The target was an oxidoreductase from Thermoproteaceae, or possibly one domain of that protein. The site comprised its N-terminus and a neighbouring surface made mostly of β-strands. The binder was an antibody Fv.

Target: MKIYEVKGPCPELGVTLARIAAELGEGEEALVVSKWRYVINDLKNSASLLGLEIVAVQEQGDRVQVVVKKSRQALHL

Starting Fv: VH: QITLKESGPTLVKPTQTLTLTCTVSGFSLTEYLVHWIRQPPGKALEWLGVILWDDFTNYNAAFMSRLTITKDNSKNQVVLTMNNMDPVDTATYYCARGKRLTTVIDYWGQGTLVTVSS VL: DIQMTQSPSSLSASVGDRVTITCKASQDIYEYLAWYQQKPGKAPKLLIYDADTLETGVPDRFSGSGYGTDFTFTISSLQPEDIATYFCQQTARFPMTFGQGTKLEIK

A model of the two together, with the target as the first chain:
Amino acid sequence: MKIYEVKGPCPELGVTLARIAAELGEGEEALVVSKWRYVINDLKNSASLLGLEIVAVQEQGDRVQVVVKKSRQALHL
Amino acid sequence: QITLKESGPTLVKPTQTLTLTCTVSGFSLTEYLVHWIRQPPGKALEWLGVILWDDFTNYNAAFMSRLTITKDNSKNQVVLTMNNMDPVDTATYYCARGKRLTTVIDYWGQGTLVTVSS
Amino acid sequence: DIQMTQSPSSLSASVGDRVTITCKASQDIYEYLAWYQQKPGKAPKLLIYDADTLETGVPDRFSGSGYGTDFTFTISSLQPEDIATYFCQQTARFPMTFGQGTKLEIK
């Protein structure tokens, strides 16, 4: 599992999400880690625009972990 | 010269708490994650959990109710605590380092055998 | 949880033989598979990660391939020092899970 660390405020999350979207194949998961709580809300608001799905969110103290998945539309028989 | 070494008791009675210490050298616990893994005799390896450089922990759900992983960055120590030990918990216990920014293990400790019996 | 099924459980081969071990995941793990070598009384050693990437310092007779659910580990020409147990691990999702291992012996 690849781990992506968000070490600061904007634009750090945006840069990180663009990297994740470029590096993950369809259906792959990655871990986003940060001590910046804004990451959770901003991911919820922007992940789908980059084709990313939030699979899990966990918090421990001031630290956050988010599992993201590069989503696809599977509509075929 | 990256090393990890497990230390602690080799014999534990049922219901007692196991505490194992992983002492690391050649790298910083502020930069690398550490896994705990065990191997029961004659069985596959079992992943117990991980502690990240920021102290965030992920546990195997099968052990989560009785498992705690902590660390002291200044002492180069990662500590496994497992409550309510049972003879089925008899295993060799390993600590292991993850590669930078992945869950891939690149260095393992030698392991320590823990026997749980009366 | 992702179950890893490794085969064979044991293998006997001659020096110079090509050795193949397989690992199958119960779910798609993409390239996120590692192979380890463990000699008796020693710590496990990483050989291959991300299915096909050779760890630094590992001899090139070791190789890996696969993507998705089916993975292969190969020793192109078996050497006497390759006597060990080999096991795979998926590194794609928590909890991390391992194959049962393959004990490799020289005839």

All structures and binding effects described here came from computation rather than experiment. Residues were numbered sequentially along each chain, not by an antibody scheme. Each round tested a substitution against the best design so far, called the baseline.

In the starting model, heavy-chain CDR-H2 lay against target I3, E5 and the segment from Q58 to Q65, while CDR-H3 paired with the backbone of target M1 and I3. The light chain met target M1, K2 and G27 to E29.

## Round 1: heavy-chain W53->K

Heavy-chain W53, in CDR-H2, rested against target I3 and E5 and hydrogen-bonded to E5. Lysine lowered predicted affinity and was not kept. It formed a salt bridge with E5, but the ring's packing disappeared and several other contacts shifted. Charge pairing apparently could not replace a broad aromatic surface.

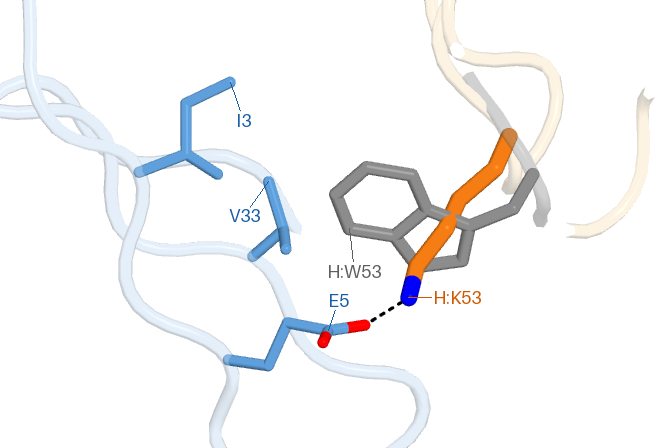
Heavy-chain W53->K near target I3, E5 and V33, with the old side chain in gray, the new one in orange and target residues in blue. Each close-up shows one of several predicted models, with close polar atoms joined by dashes; a bond that most other predictions lack is treated as absent in the text.

## Round 2: light-chain F94->E

Light-chain F94, in CDR-L3, only grazed target M1 and L31. With glutamate, predicted affinity was far lower, so phenylalanine stayed. The complex could not be modelled reliably, but a charge beside these nonpolar side chains would plausibly be costly to desolvate.

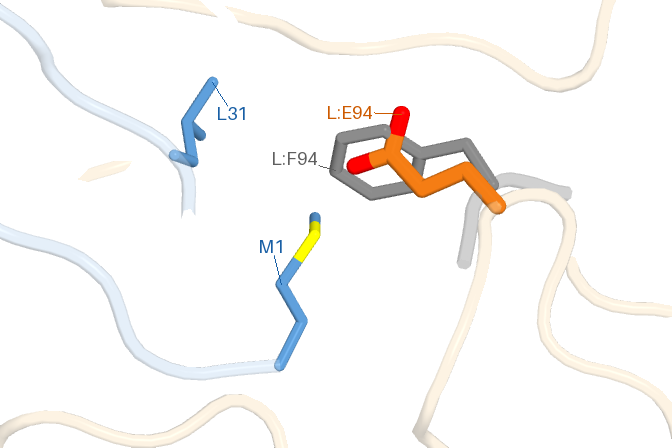
Light-chain F94->E with target M1 and L31.

## Round 3: heavy-chain L101->F

The backbone of heavy-chain L101, in CDR-H3, hydrogen-bonded to that of target I3. Phenylalanine left predicted affinity essentially unchanged, and the baseline stood. The bond persisted, as might be expected of a main-chain contact, and light-chain F94 settled against target M1 without evident benefit.

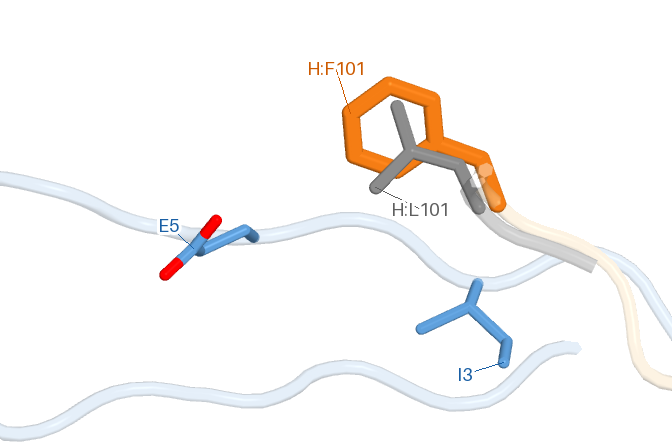
Heavy-chain L101->F with target I3 and E5.

## Round 4: heavy-chain T102->W

Heavy-chain T102, next along CDR-H3, made only marginal contact with target M1 and I3. Predicted affinity fell sharply with tryptophan, which was discarded. No dependable binding geometry emerged. The indole may have been too large to fit between neighbours that both bonded to the target backbone.

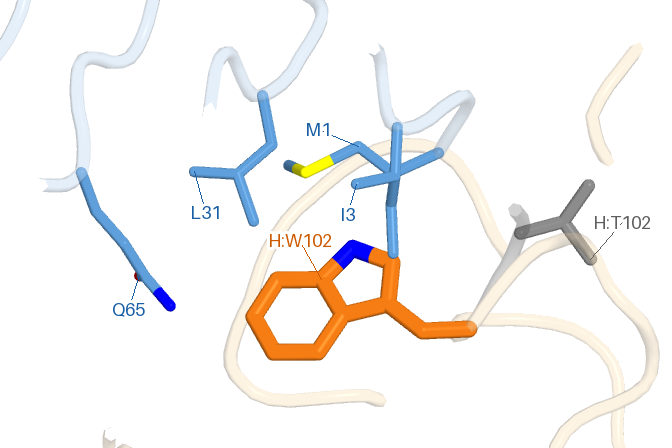
Heavy-chain T102->W superimposed on the baseline pose, with target M1, I3, L31 and Q65.

## Round 5: heavy-chain L101->I

Isoleucine replaced heavy-chain L101, the backbone partner of target I3. Predicted affinity was lower, and the substitution was dropped. The contacts did not explain this: the backbone bond survived, light-chain F94 gained packing with target M1, and light-chain E31 no longer sat near the like-charged target E28. Branching at the β-carbon may have suited the loop poorly.

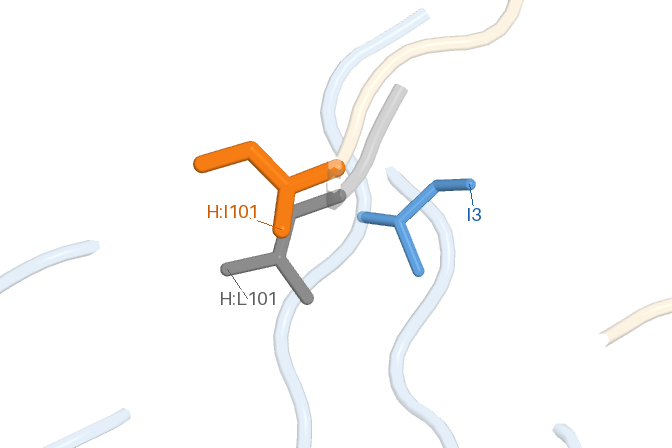
Heavy-chain L101->I with target I3.

## Round 6: light-chain Y30->Q

Light-chain Y30, in CDR-L1, lay against target G27 and E28 and hydrogen-bonded to the G27 backbone. Glutamine gave higher predicted affinity and entered the baseline. It retained only the packing against E28, while light-chain R93 now bonded to the G27 backbone. The slimmer side chain may have let the light-chain loops fit this polar edge better.

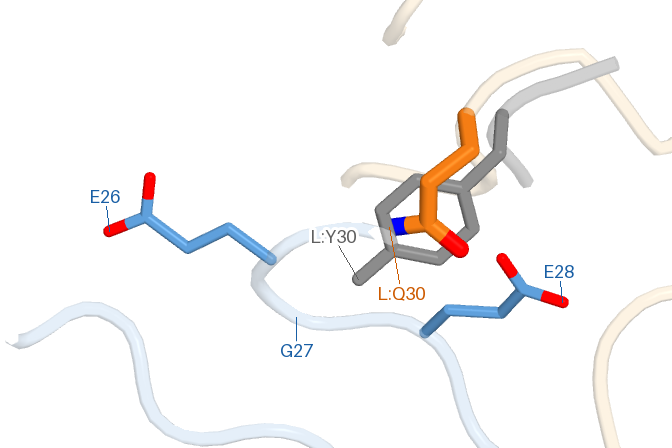
Light-chain Y30->Q with target E26, G27 and E28.

## Round 7: heavy-chain L101->N

Heavy-chain L101, still paired with the backbone of target I3, was changed to asparagine. Predicted affinity rose, and the substitution was carried forward alongside light-chain Y30->Q. Asparagine made the same backbone bond and nothing new, so the contacts offered no reason for the gain.

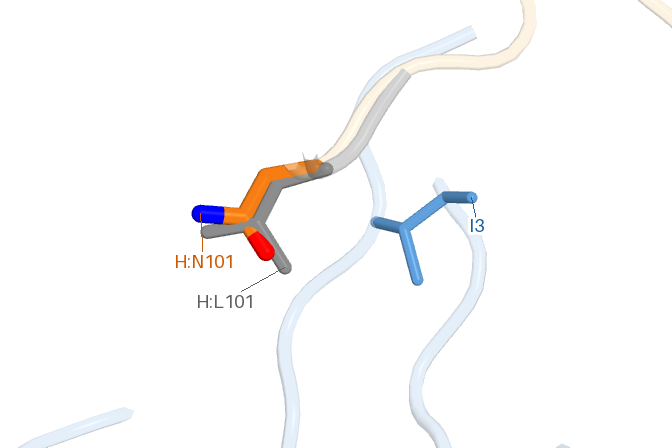
Heavy-chain L101->N with target I3.

## Round 8: heavy-chain R100->K

Heavy-chain R100, in CDR-H3, had no persistent contact with the target. Exchanging it for lysine made no appreciable difference to predicted affinity, and arginine was retained. Lysine also found no partner, consistent with a charge-preserving change outside the interface.

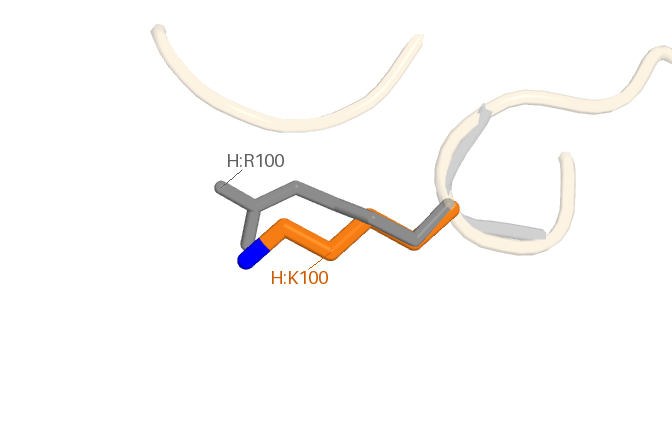
Heavy-chain R100->K, with no target residue near enough to show.

## Round 9: heavy-chain D54->Y

Heavy-chain D54, in CDR-H2, engaged target R63 through packing and a backbone hydrogen bond. Predicted affinity was about the same with tyrosine, which was not adopted. The new side chain hydrogen-bonded to target E5 and spread across E5, V33, S34, K35 and R63, while heavy-chain D55 gained a salt bridge to R63. However, heavy-chain W53 and T57 lost their hydrogen bonds to target E5 and Q60, respectively. The gains and losses probably cancelled.

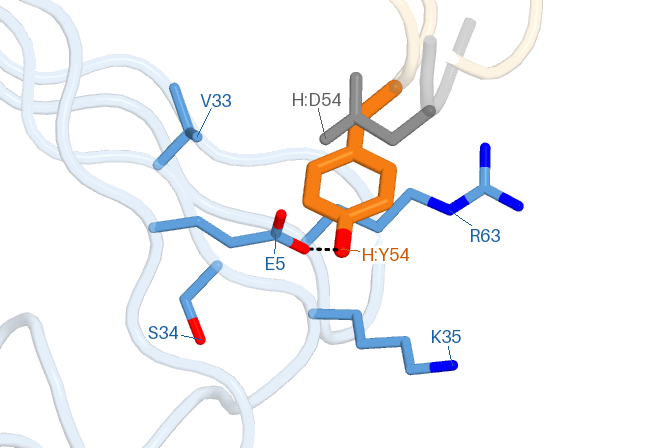
Heavy-chain D54->Y with target E5, V33, S34, K35 and R63.

## Round 10: heavy-chain D55->E

Heavy-chain D55, also in CDR-H2, lightly brushed target Q60 and R63. Predicted affinity held level with glutamate, leaving the baseline as it was. The longer side chain just reached Q60, suggesting that neither acid contributed much in this setting.

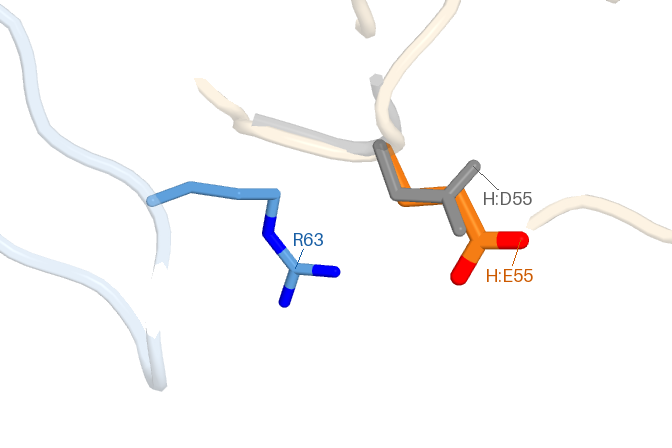
Heavy-chain D55->E with target R63.

## Round 11: heavy-chain T103->Y

Heavy-chain T103, in CDR-H3, sat against target M1 and hydrogen-bonded to its backbone through both main chain and side chain. Tyrosine made predicted affinity much lower and was rejected. The variant could not be placed on the target with confidence. Its long ring probably could neither fit the space nor position a hydroxyl as threonine had.

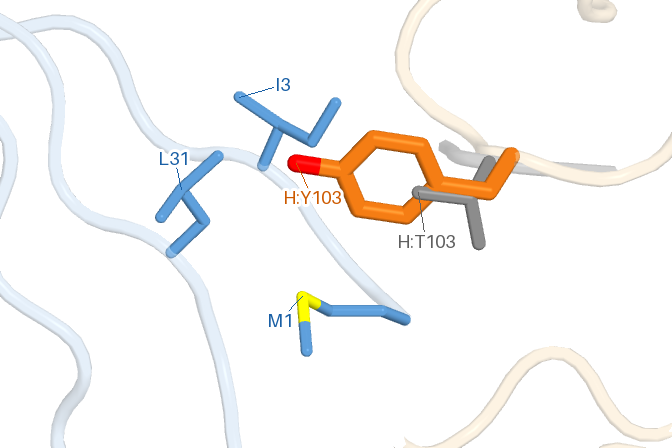
Heavy-chain T103->Y superimposed on the baseline pose, with target M1, I3 and L31.

## Round 12: light-chain Y32->N

Light-chain Y32, in CDR-L1, leaned on target E28 and hydrogen-bonded to it. Predicted affinity was higher with asparagine, and this variant became the baseline. The amide kept a hydrogen bond to E28 without the packing, and light-chain E31 gained a salt bridge to target K2. Removing the ring may have allowed those charges to meet.

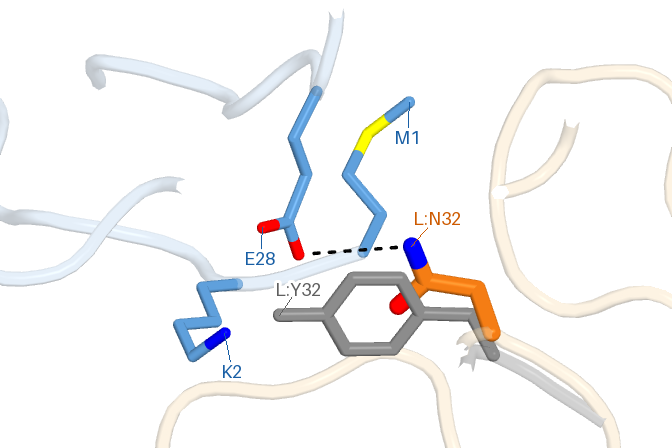
Light-chain Y32->N with target M1, K2 and E28.

## Round 13: heavy-chain W53->L

In this baseline, heavy-chain W53 contacted target I3 and hydrogen-bonded to E5. A large drop in predicted affinity followed the change to leucine, so tryptophan remained. Leucine held no stable contact, heavy-chain D54 came close to the like-charged target E5, and heavy-chain F56 lost its packing against target Q58 and E59. The indole therefore seemed to help seat the rest of CDR-H2.

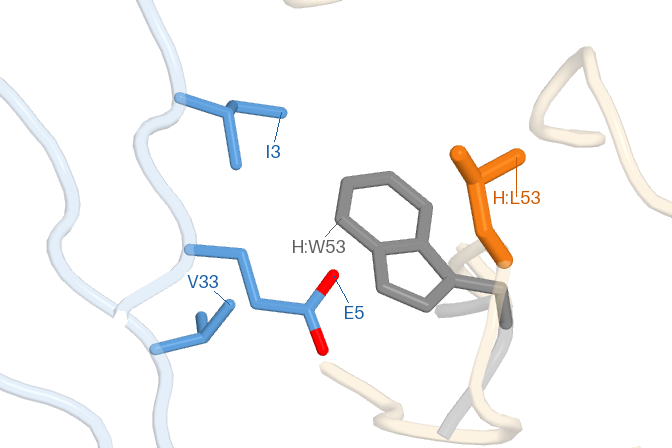
Heavy-chain W53->L with target I3, E5 and V33.

## Round 14: heavy-chain N101->L

Heavy-chain N101, bonded through its backbone to target I3, was reverted to leucine. Predicted affinity scarcely moved, and asparagine was kept. The backbone bond was again preserved. The advantage seen in round 7 thus did not reappear, perhaps because it depended on the surrounding sequence, which now included light-chain N32.

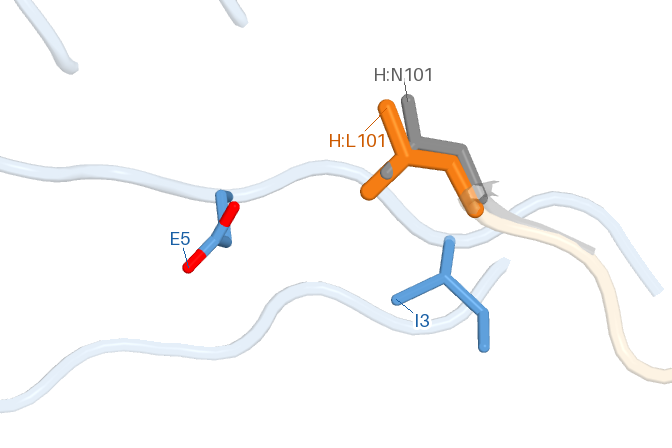
Heavy-chain N101->L with target I3 and E5.

## Round 15: light-chain Q30->Y

Light-chain Q30, which rested against target E28, was returned to tyrosine. The reversion lowered predicted affinity and was set aside. Tyrosine recovered its packing and hydrogen bond with target G27, so lost contacts could not account for the result. The preference for glutamine agreed with round 6 and may have reflected a cost of accommodating the ring.

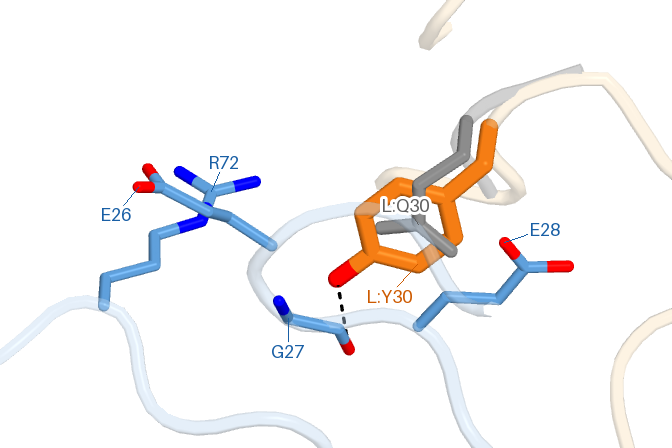
Light-chain Q30->Y with target E26, G27, E28 and R72.

## The resulting design

The best design combined heavy-chain L101->N with light-chain Y30->Q/Y32->N. Its predicted affinity was far higher than that of the starting Fv, and its interface was modelled with confidence.

Final Fv: VH: QITLKESGPTLVKPTQTLTLTCTVSGFSLTEYLVHWIRQPPGKALEWLGVILWDDFTNYNAAFMSRLTITKDNSKNQVVLTMNNMDPVDTATYYCARGKRNTTVIDYWGQGTLVTVSS VL: DIQMTQSPSSLSASVGDRVTITCKASQDIQENLAWYQQKPGKAPKLLIYDADTLETGVPDRFSGSGYGTDFTFTISSLQPEDIATYFCQQTARFPMTFGQGTKLEIK

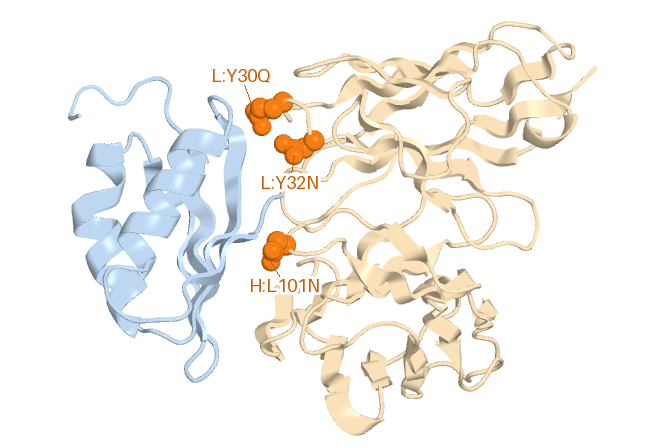
The final complex, with the target in pale blue, the Fv in pale orange and side chains that differ from the start as orange spheres.

## What the predictions favored

The modelled interface centred on the target's N-terminus, where heavy-chain positions 101 and 103 and light-chain T91 made backbone bonds to M1 or I3. Here the predictions favored threonine over large aromatics at heavy-chain 102 and 103, and phenylalanine over an acid at light-chain 94, even where the original contact looked slight. Heavy-chain 101 accepted asparagine, leucine or phenylalanine, but isoleucine less well.

In CDR-H2, heavy-chain 53 favored tryptophan, which combined packing against target I3 with a hydrogen bond to E5. Heavy-chain F56, T57 and N58 engaged the target's Q58 to Q65 segment but were never varied, while heavy-chain 54 and 55 tolerated the changes tried.

Around target E28, the predictions preferred amides to tyrosines at light-chain 30 and 32, flanked by salt bridges from light-chain E31 to target K2 and from light-chain R93 to target E29. Extra contacts alone did not ensure higher predicted affinity. The changes most strongly disfavored were adding bulk or negative charge beside target M1 and replacing heavy-chain W53 with leucine.